# Antibody substitutions at the surface of a polyketide cyclase/dehydrase

The target, a polyketide cyclase/dehydrase from Actinomycetota: MATLRSELAIAKPADVVWSVVVDDPIESWFPLIASSAVEGTSRTIVLQDGTKVEERIVTRDSTLRRFQYQIVGGDLPVESHLGTVDVIETSPTSSLVVYSTEIAPDAIGDVMGPAIAESLSGIRDRLE

The starting antibody Fv: VH: QITLKESGPTLVKPTQTLTLTCTVSGFSLIYYSVHWIRQPPGKALEWLGVILIGGSQHYNAAFMSRLTITKDNSKNQVVLTMNNMDPVDTATYYCARSNIFGLYFDYWGQGTLVTVSS VL: DIQMTQSPSSLSASVGDRVTITCKASQDIGIFLAWYQQKPGKAPKLLIYDASKLATGVPDRFSGSGYGTDFTFTISSLQPEDIATYFCQQARSYPLTFGQGTKLEIK

Predicted starting complex, target first:
Amino acid sequence: MATLRSELAIAKPADVVWSVVVDDPIESWFPLIASSAVEGTSRTIVLQDGTKVEERIVTRDSTLRRFQYQIVGGDLPVESHLGTVDVIETSPTSSLVVYSTEIAPDAIGDVMGPAIAESLSGIRDRLE
Amino acid sequence: QITLKESGPTLVKPTQTLTLTCTVSGFSLIYYSVHWIRQPPGKALEWLGVILIGGSQHYNAAFMSRLTITKDNSKNQVVLTMNNMDPVDTATYYCARSNIFGLYFDYWGQGTLVTVSS
Amino acid sequence: DIQMTQSPSSLSASVGDRVTITCKASQDIGIFLAWYQQKPGKAPKLLIYDASKLATGVPDRFSGSGYGTDFTFTISSLQPEDIATYFCQQARSYPLTFGQGTKLEIK
């Protein structure tokens, strides 16, 4: 089991940052994802190389500003996974975004880590 | 420590089938995809195809009827089979890897020159 | 298929010069462009991916920029070891396609 965490300060109000995480298609701020489709709590991801990932959205809490999802199928060799994106208000005009991932086996975590860090820059770049 | 190495015949007669094996080390085919790419002498690189981590293939349509790419994750091998070889298929053949987030080749084999002549 | 057109086809420059190579895609590829260095008799080496990101271990005198169809590769201060052919590659869609290359020489 690998534990991954990346964080980035963004000079935007928390609700603005939160809307990107939950309202925008993930590929709009995560360019390494080619496409996505959401139906209820299910999300289908197509990665840039065509690899398919099936996800279940397990938390979308606008009070906490917490979004959580699990990989439940597709082509990735994942034994277990939980992804968490938190948007934390640090002032009326600034936020801290924390992207945490618990994933097994450890080797897939080495592939995922850099992509997770890059996605945070994608959120910032979309807003600045 | 990450390596890819192409092996197979260097001389093939027209109409014969070419089989090349890419043997990888320092990474797992469970997590990385392997592509085949060729370079005719003095010309640009040509992408032939890929086998993805889940076993799906994509081929360049110009070669699609003649190509098969297979892999054995436990043997660390990716195999290119190309039927009906012609002298215009003379090239250096490379295998190269990509990760699931991009179609960029961070590691390449040294290449093997395959000459097609009678 | 997406065609990649490089210019110039060859280039001669002095050590310390700023070198610029361009690559044009026949249709919009967003940021999905890579640059490679290839020395005679060797496989290509990845320098830049996602238009502007430096590959691991690549010196920061190399840089890339661009979006959509027009891309630029720059060597800020040319070194003797930079003699090579440079290729762009689109990574947007299959089939993956390469530019024809730019041969760089030191004068």

The site on the target centres on a hydrophobic patch formed by Leu32, Leu47, Leu76, Pro77 and a helix carrying Ile108, Val111, Met112 and Ala115. Beside it lie a polar stretch from Gln48 to Thr51 and the acidic Asp75 and Glu118.

All structures and outcomes here come from a structural model, so they are plausible predictions that no measurement has verified. Numbering runs sequentially along each chain. Antibody residues are marked heavy or light, and unmarked residues belong to the target.

## Round 1: heavy L52Q + F101L

In the starting design, heavy Leu52 rests against Asp49 and Gly50, while heavy Phe101 sits among Leu32, Leu47, Val111, Met112 and Ala115. With both replaced, the modelled interface deteriorates sharply, and no reliable pose emerges. A smaller side chain may underfill the patch, or glutamine may pack poorly, but the two effects cannot be separated.

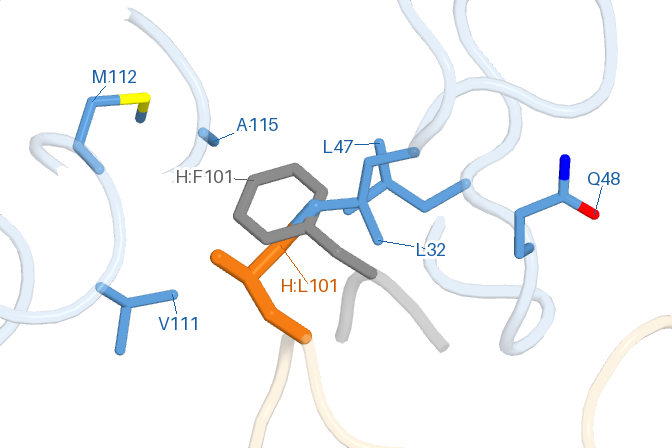
Heavy F101L near Leu32, Leu47 and Met112, with the old side chain gray, the new one orange and target residues blue. The close-ups each come from a single predicted structure, whose polar contacts are dashed; the text counts only contacts that most of the models share.

## Round 2: heavy I53H

Heavy Ile53, in CDR-H2, contacts Thr51 and Leu76. Histidine here is strongly disfavored by the calculation, which cannot place the antibody with confidence. A flat, polar ring is probably a poor substitute for an aliphatic group against Leu76.

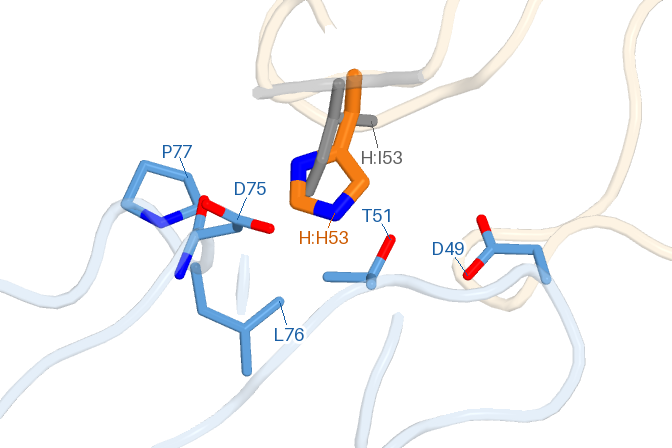
Heavy I53H laid onto the earlier pose, beside Thr51, Asp75 and Leu76.

## Round 3: heavy I100V + light I31F

Heavy Ile100, in CDR-H3, touches Leu47, Leu76 and Val111, whereas light Ile31, in CDR-L1, has no consistent partner. The pair is predicted to boost binding greatly, and this variant becomes the working design.

Heavy Val100 keeps Leu47 and Leu76, trades Val111 for Asp49 and Thr51, and forms backbone-to-backbone hydrogen bonds with Gln48 and Asp49. Light Phe31 reaches Pro31. The shorter valine may let the backbones approach, and aromatic rings generally pack well on proline, so either substitution could be responsible.

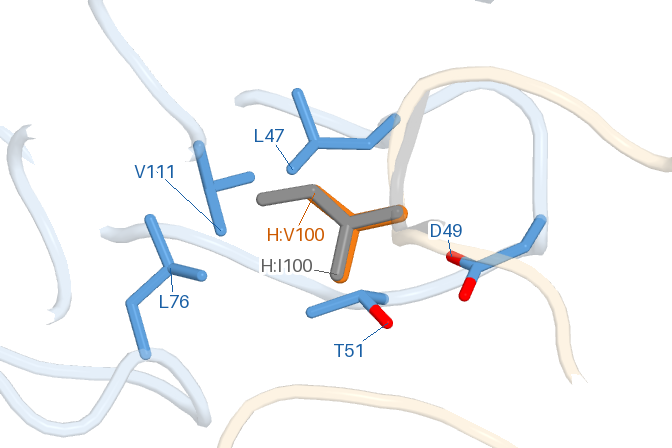
Heavy I100V among Leu47, Asp49, Thr51, Leu76 and Val111.

## Round 4: heavy G102R

Heavy Gly102 has no side chain and makes no lasting contact with the target. With arginine, the modelled interface improves, and the substitution is kept.

Heavy Arg102 lies against Leu32 and forms a salt bridge with Glu118. It probably suits this boundary because its hydrocarbon stem can cover the edge of the patch while its charged tip meets the acid.

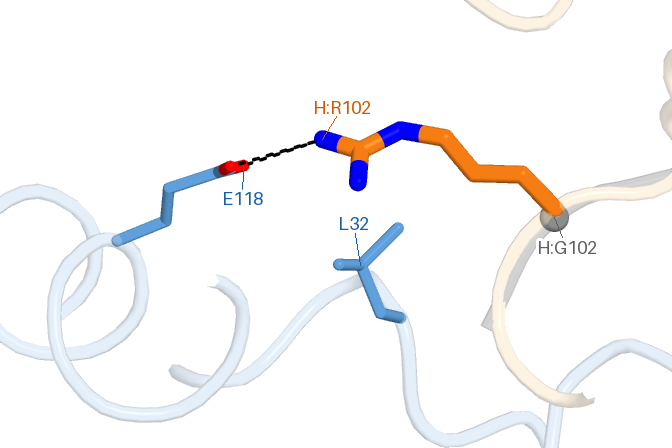
Heavy G102R with Leu32 and Glu118.

## Round 5: heavy V100P + Y104I

In the working design, heavy Val100 contacts Leu47, Asp49, Thr51 and Leu76, with a backbone hydrogen bond to Asp49. Heavy Tyr104 has no regular contact. The calculation favors the pair, and both carry forward.

Heavy Pro100 nestles against Leu47 and Thr51 and bonds to the backbones of Gln48 and Asp49, while heavy Ile53 picks up Asp75. Proline may hold CDR-H3 in a suitable shape. Heavy Ile104 also stays off the target, though it could contribute indirectly.

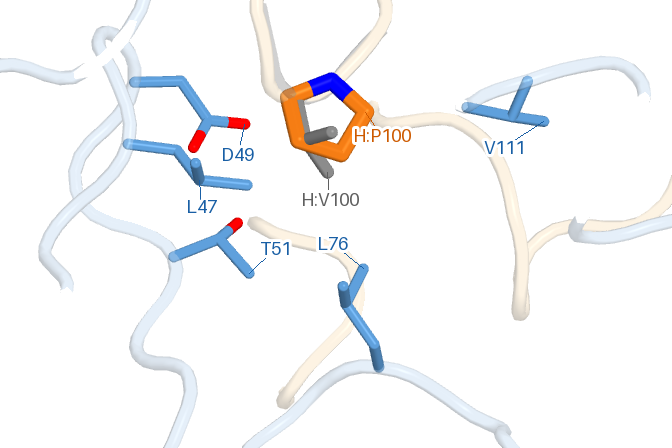
Heavy V100P beside Leu47, Asp49 and Thr51.

## Round 6: heavy Y31W + S33H

In CDR-H1, heavy Tyr31 spans Pro77, Ala107, Ile108 and Val111, and heavy Ser33 just grazes Asp49. Enlarging both is predicted to diminish binding severely, so neither substitution is kept. There is no dependable pose to inspect, but crowding at either position is a reasonable guess.

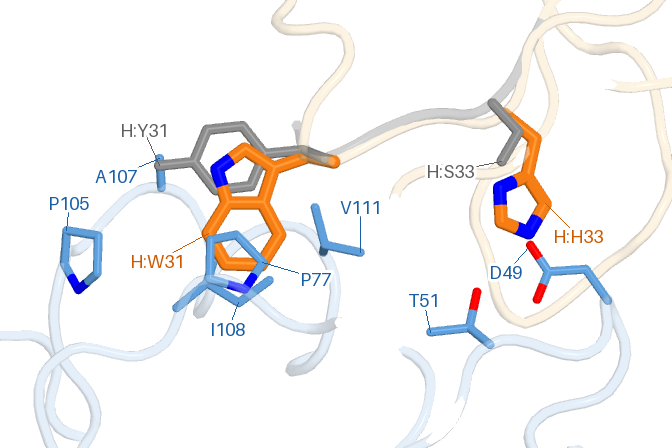
Heavy Y31W + S33H laid onto the earlier pose, near Asp49, Pro77, Ile108 and Val111.

## Round 7: heavy I53K

Heavy Ile53 now lies against Thr51, Asp75 and Leu76. Lysine is heavily disfavored by the calculation and leaves the pose unresolved. Although Asp75 offers an opposite charge, this result and the histidine result suggest that nonpolar packing matters more here.

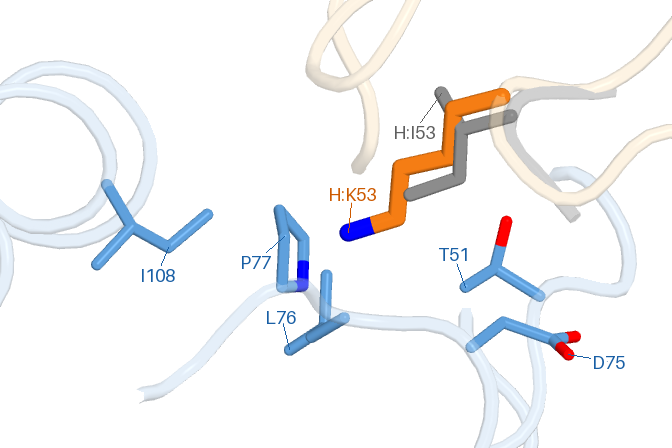
Heavy I53K laid onto the earlier pose, with Thr51, Asp75 and Leu76.

## Round 8: heavy I53L

The same heavy Ile53, touching Thr51, Asp75 and Leu76, is exchanged for its isomer. Predicted binding is about the same, and the working design keeps isoleucine.

Heavy Leu53 only brushes Asp75, Leu76 and Pro77, and heavy Pro100 loses Thr51. An aliphatic side chain of the same size seems sufficient, even with looser packing.

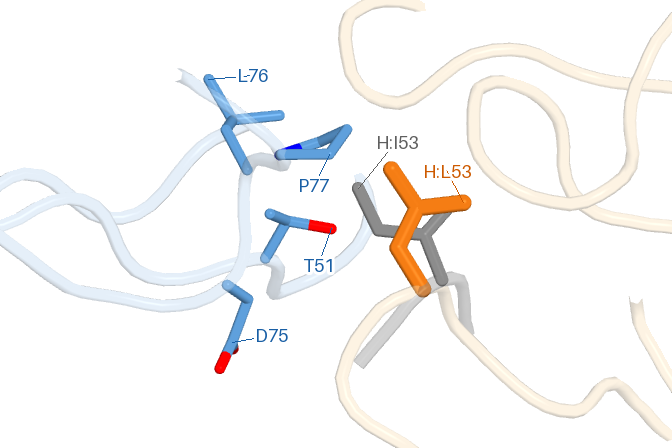
Heavy I53L next to Thr51, Asp75, Leu76 and Pro77.

## Round 9: heavy S33Y

Heavy Ser33, in marginal contact with Asp49, is now replaced alone. The modelled interface deteriorates drastically, with no trustworthy placement of the antibody. There is probably no room for a ring here, which could also explain round 6, although the effect of heavy Y31W remains unknown.

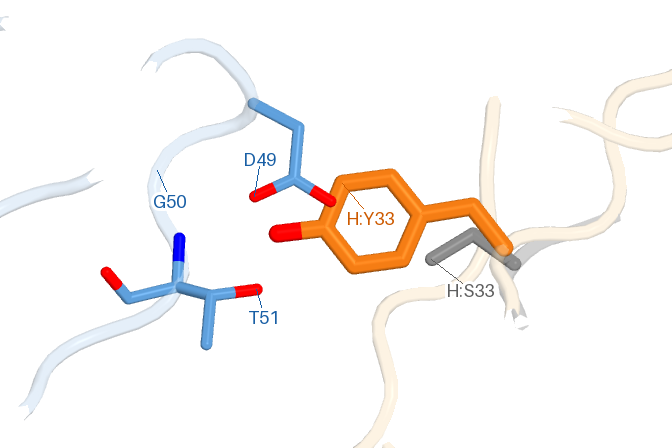
Heavy S33Y laid onto the earlier pose, by Asp49, Gly50 and Thr51.

## Round 10: light S52K

Light Ser52, in CDR-L2, has no stable contact with the target. The calculation is essentially indifferent to lysine, so serine stays. The new side chain finds no partner either, presumably because it is too far away for its charge to matter.

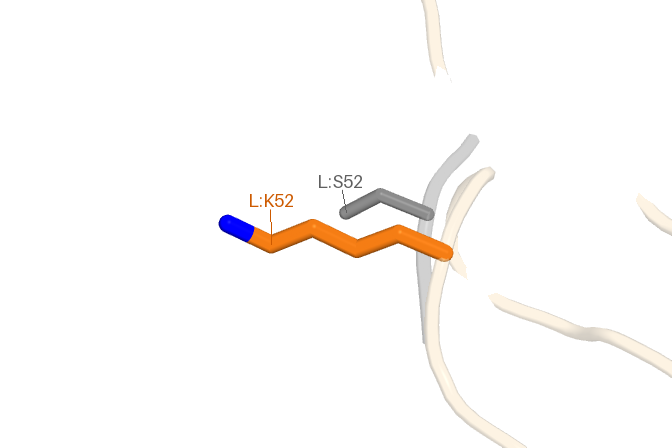
Light S52K, with no target residue close enough to draw.

## Round 11: heavy L52R + F101S

Heavy Leu52 covers Asp49 and Gly50, and heavy Phe101 contacts Leu32, Leu47, Met112 and Ala115. These substitutions are predicted to diminish binding greatly, and no convincing pose remains.

Serine would leave much of the hydrophobic patch uncovered, and arginine may fit badly despite the nearby Asp49. As in round 1, the loss cannot be assigned to one position.

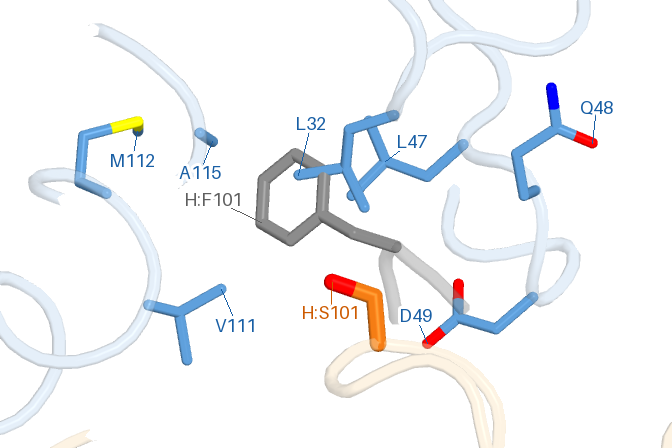
Heavy F101S among Leu32, Leu47, Met112 and Ala115.

## Round 12: heavy P100I + light R92Y

Heavy Pro100 touches Leu47 and Thr51 and bonds to the backbones of Gln48 and Asp49, while light Arg92 skims Gln48. The combination is disfavored by the calculation and is dropped.

Heavy Ile100 contacts Leu47, Asp49 and Val111 but retains only the Asp49 hydrogen bond, and heavy Ile53 loses Asp75. Light Tyr92 gains a hydrogen bond from its backbone to Gln48. Isoleucine may seat CDR-H3 less well, though the light-chain substitution could share the blame.

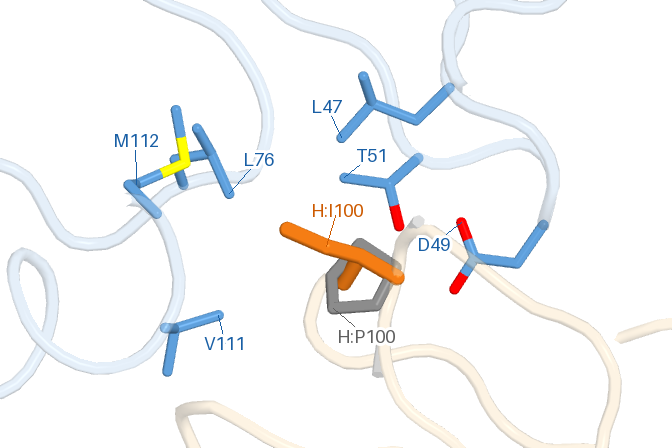
Heavy P100I with Leu47, Asp49, Thr51 and Val111.

## Round 13: light Y94G

Light Tyr94, in CDR-L3, leans on Asp49 and hydrogen-bonds to its backbone. With glycine the modelled interface deteriorates, so tyrosine remains.

Light Gly94 makes no persistent contact. Heavy Ser33 gains a hydrogen bond to Asp49, but this apparently cannot replace the packing and bonding that tyrosine supplies.

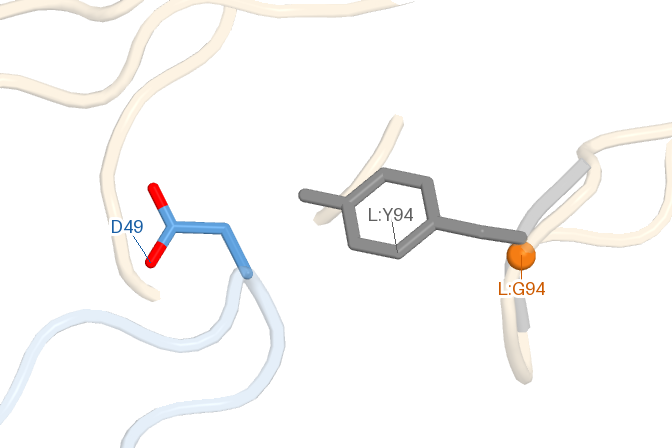
Light Y94G beside Asp49.

## Round 14: heavy L52E + I53V

Heavy Leu52 sits on Asp49 and Gly50, and heavy Ile53 on Thr51, Asp75 and Leu76. The calculation disfavors this pair by a wide margin and gives no reliable pose. Glutamate may be repelled by Asp49, and valine may be too short to pack well, but neither is tested alone.

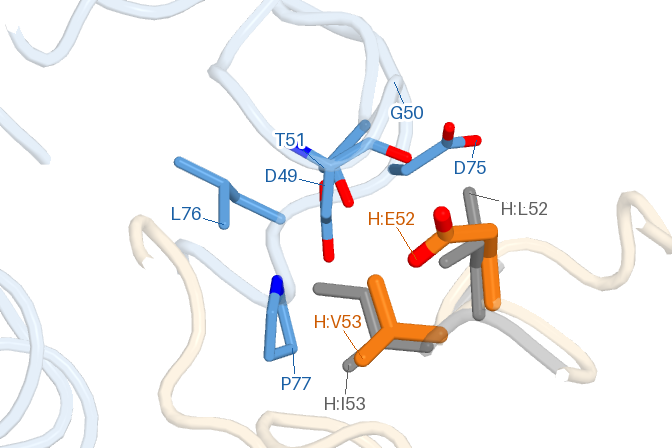
Heavy L52E + I53V laid onto the earlier pose, near Asp49, Gly50, Thr51 and Leu76.

## Round 15: heavy P100K + light F32N

Heavy Pro100 meets Leu47, Thr51 and the backbones of Gln48 and Asp49, while light Phe32 rests on Gln48. Replacing both is predicted to diminish binding, and the working design stands.

Heavy Lys100 contacts Val111 instead, and light Asn32 loses touch with the target. Heavy Phe101 leaves Ala115 and gains Asp49 and Thr51, including a backbone bond to Asp49, while heavy Ile53 loses Thr51 and Asp75. This suggests that the loops shift into a poorer fit, which either substitution might cause.

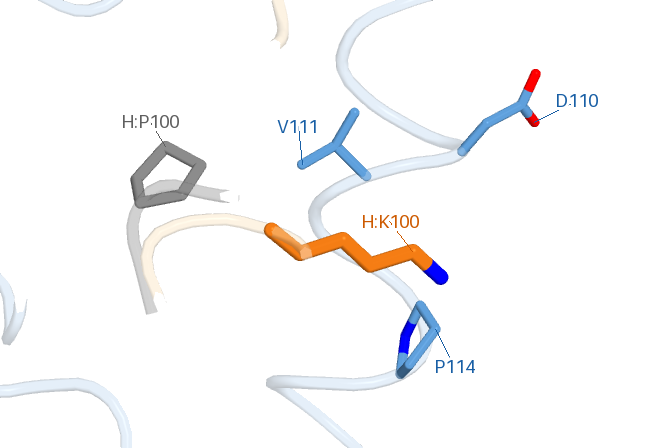
Heavy P100K near Asp110, Val111 and Pro114, with the old antibody laid onto the new pose.

## What this target wants from a binder

The best design overall comes from round 5: VH: QITLKESGPTLVKPTQTLTLTCTVSGFSLIYYSVHWIRQPPGKALEWLGVILIGGSQHYNAAFMSRLTITKDNSKNQVVLTMNNMDPVDTATYYCARSNPFRLIFDYWGQGTLVTVSS VL: DIQMTQSPSSLSASVGDRVTITCKASQDIGFFLAWYQQKPGKAPKLLIYDASKLATGVPDRFSGSGYGTDFTFTISSLQPEDIATYFCQQARSYPLTFGQGTKLEIK

It carries heavy I100P + G102R + Y104I and light I31F. The calculation strongly favors it over the start, and its interface is predicted with confidence.

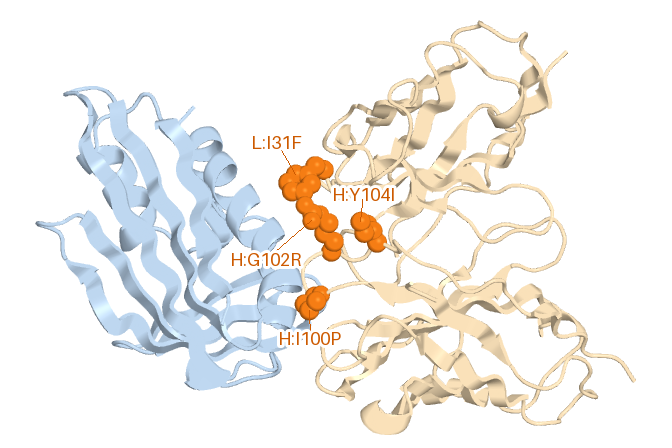
The final complex, with the target pale blue, the antibody pale orange and side chains that differ from the start as orange spheres.

The predictions favor hydrophobic cover for the patch: heavy Phe101 at its centre, heavy Tyr31 between Pro77 and the helix, and isoleucine or leucine at heavy 53 by Leu76. Along the polar stretch, they favor a compact residue at heavy 100, proline or valine, with backbone hydrogen bonds to the target. Heavy Leu52 and light Tyr94 flank Asp49, and light Phe32 covers Gln48.

At the rim, the preferred design places light Phe31 on Pro31, while heavy Arg102 joins light Lys53 in pairing with Glu118. Single substitutions support the preferences at heavy 33, 53 and 102 and light 94, whereas the other tested preferences rest on pairs.

The predictions argue against a bulky ring at heavy 33, histidine or lysine at heavy 53, and removing the side chain of light Tyr94. Less directly, they discourage shrinking heavy Phe101 or making heavy 52 polar. Added positive charge is favored where it reaches an acid without sacrificing existing hydrophobic packing.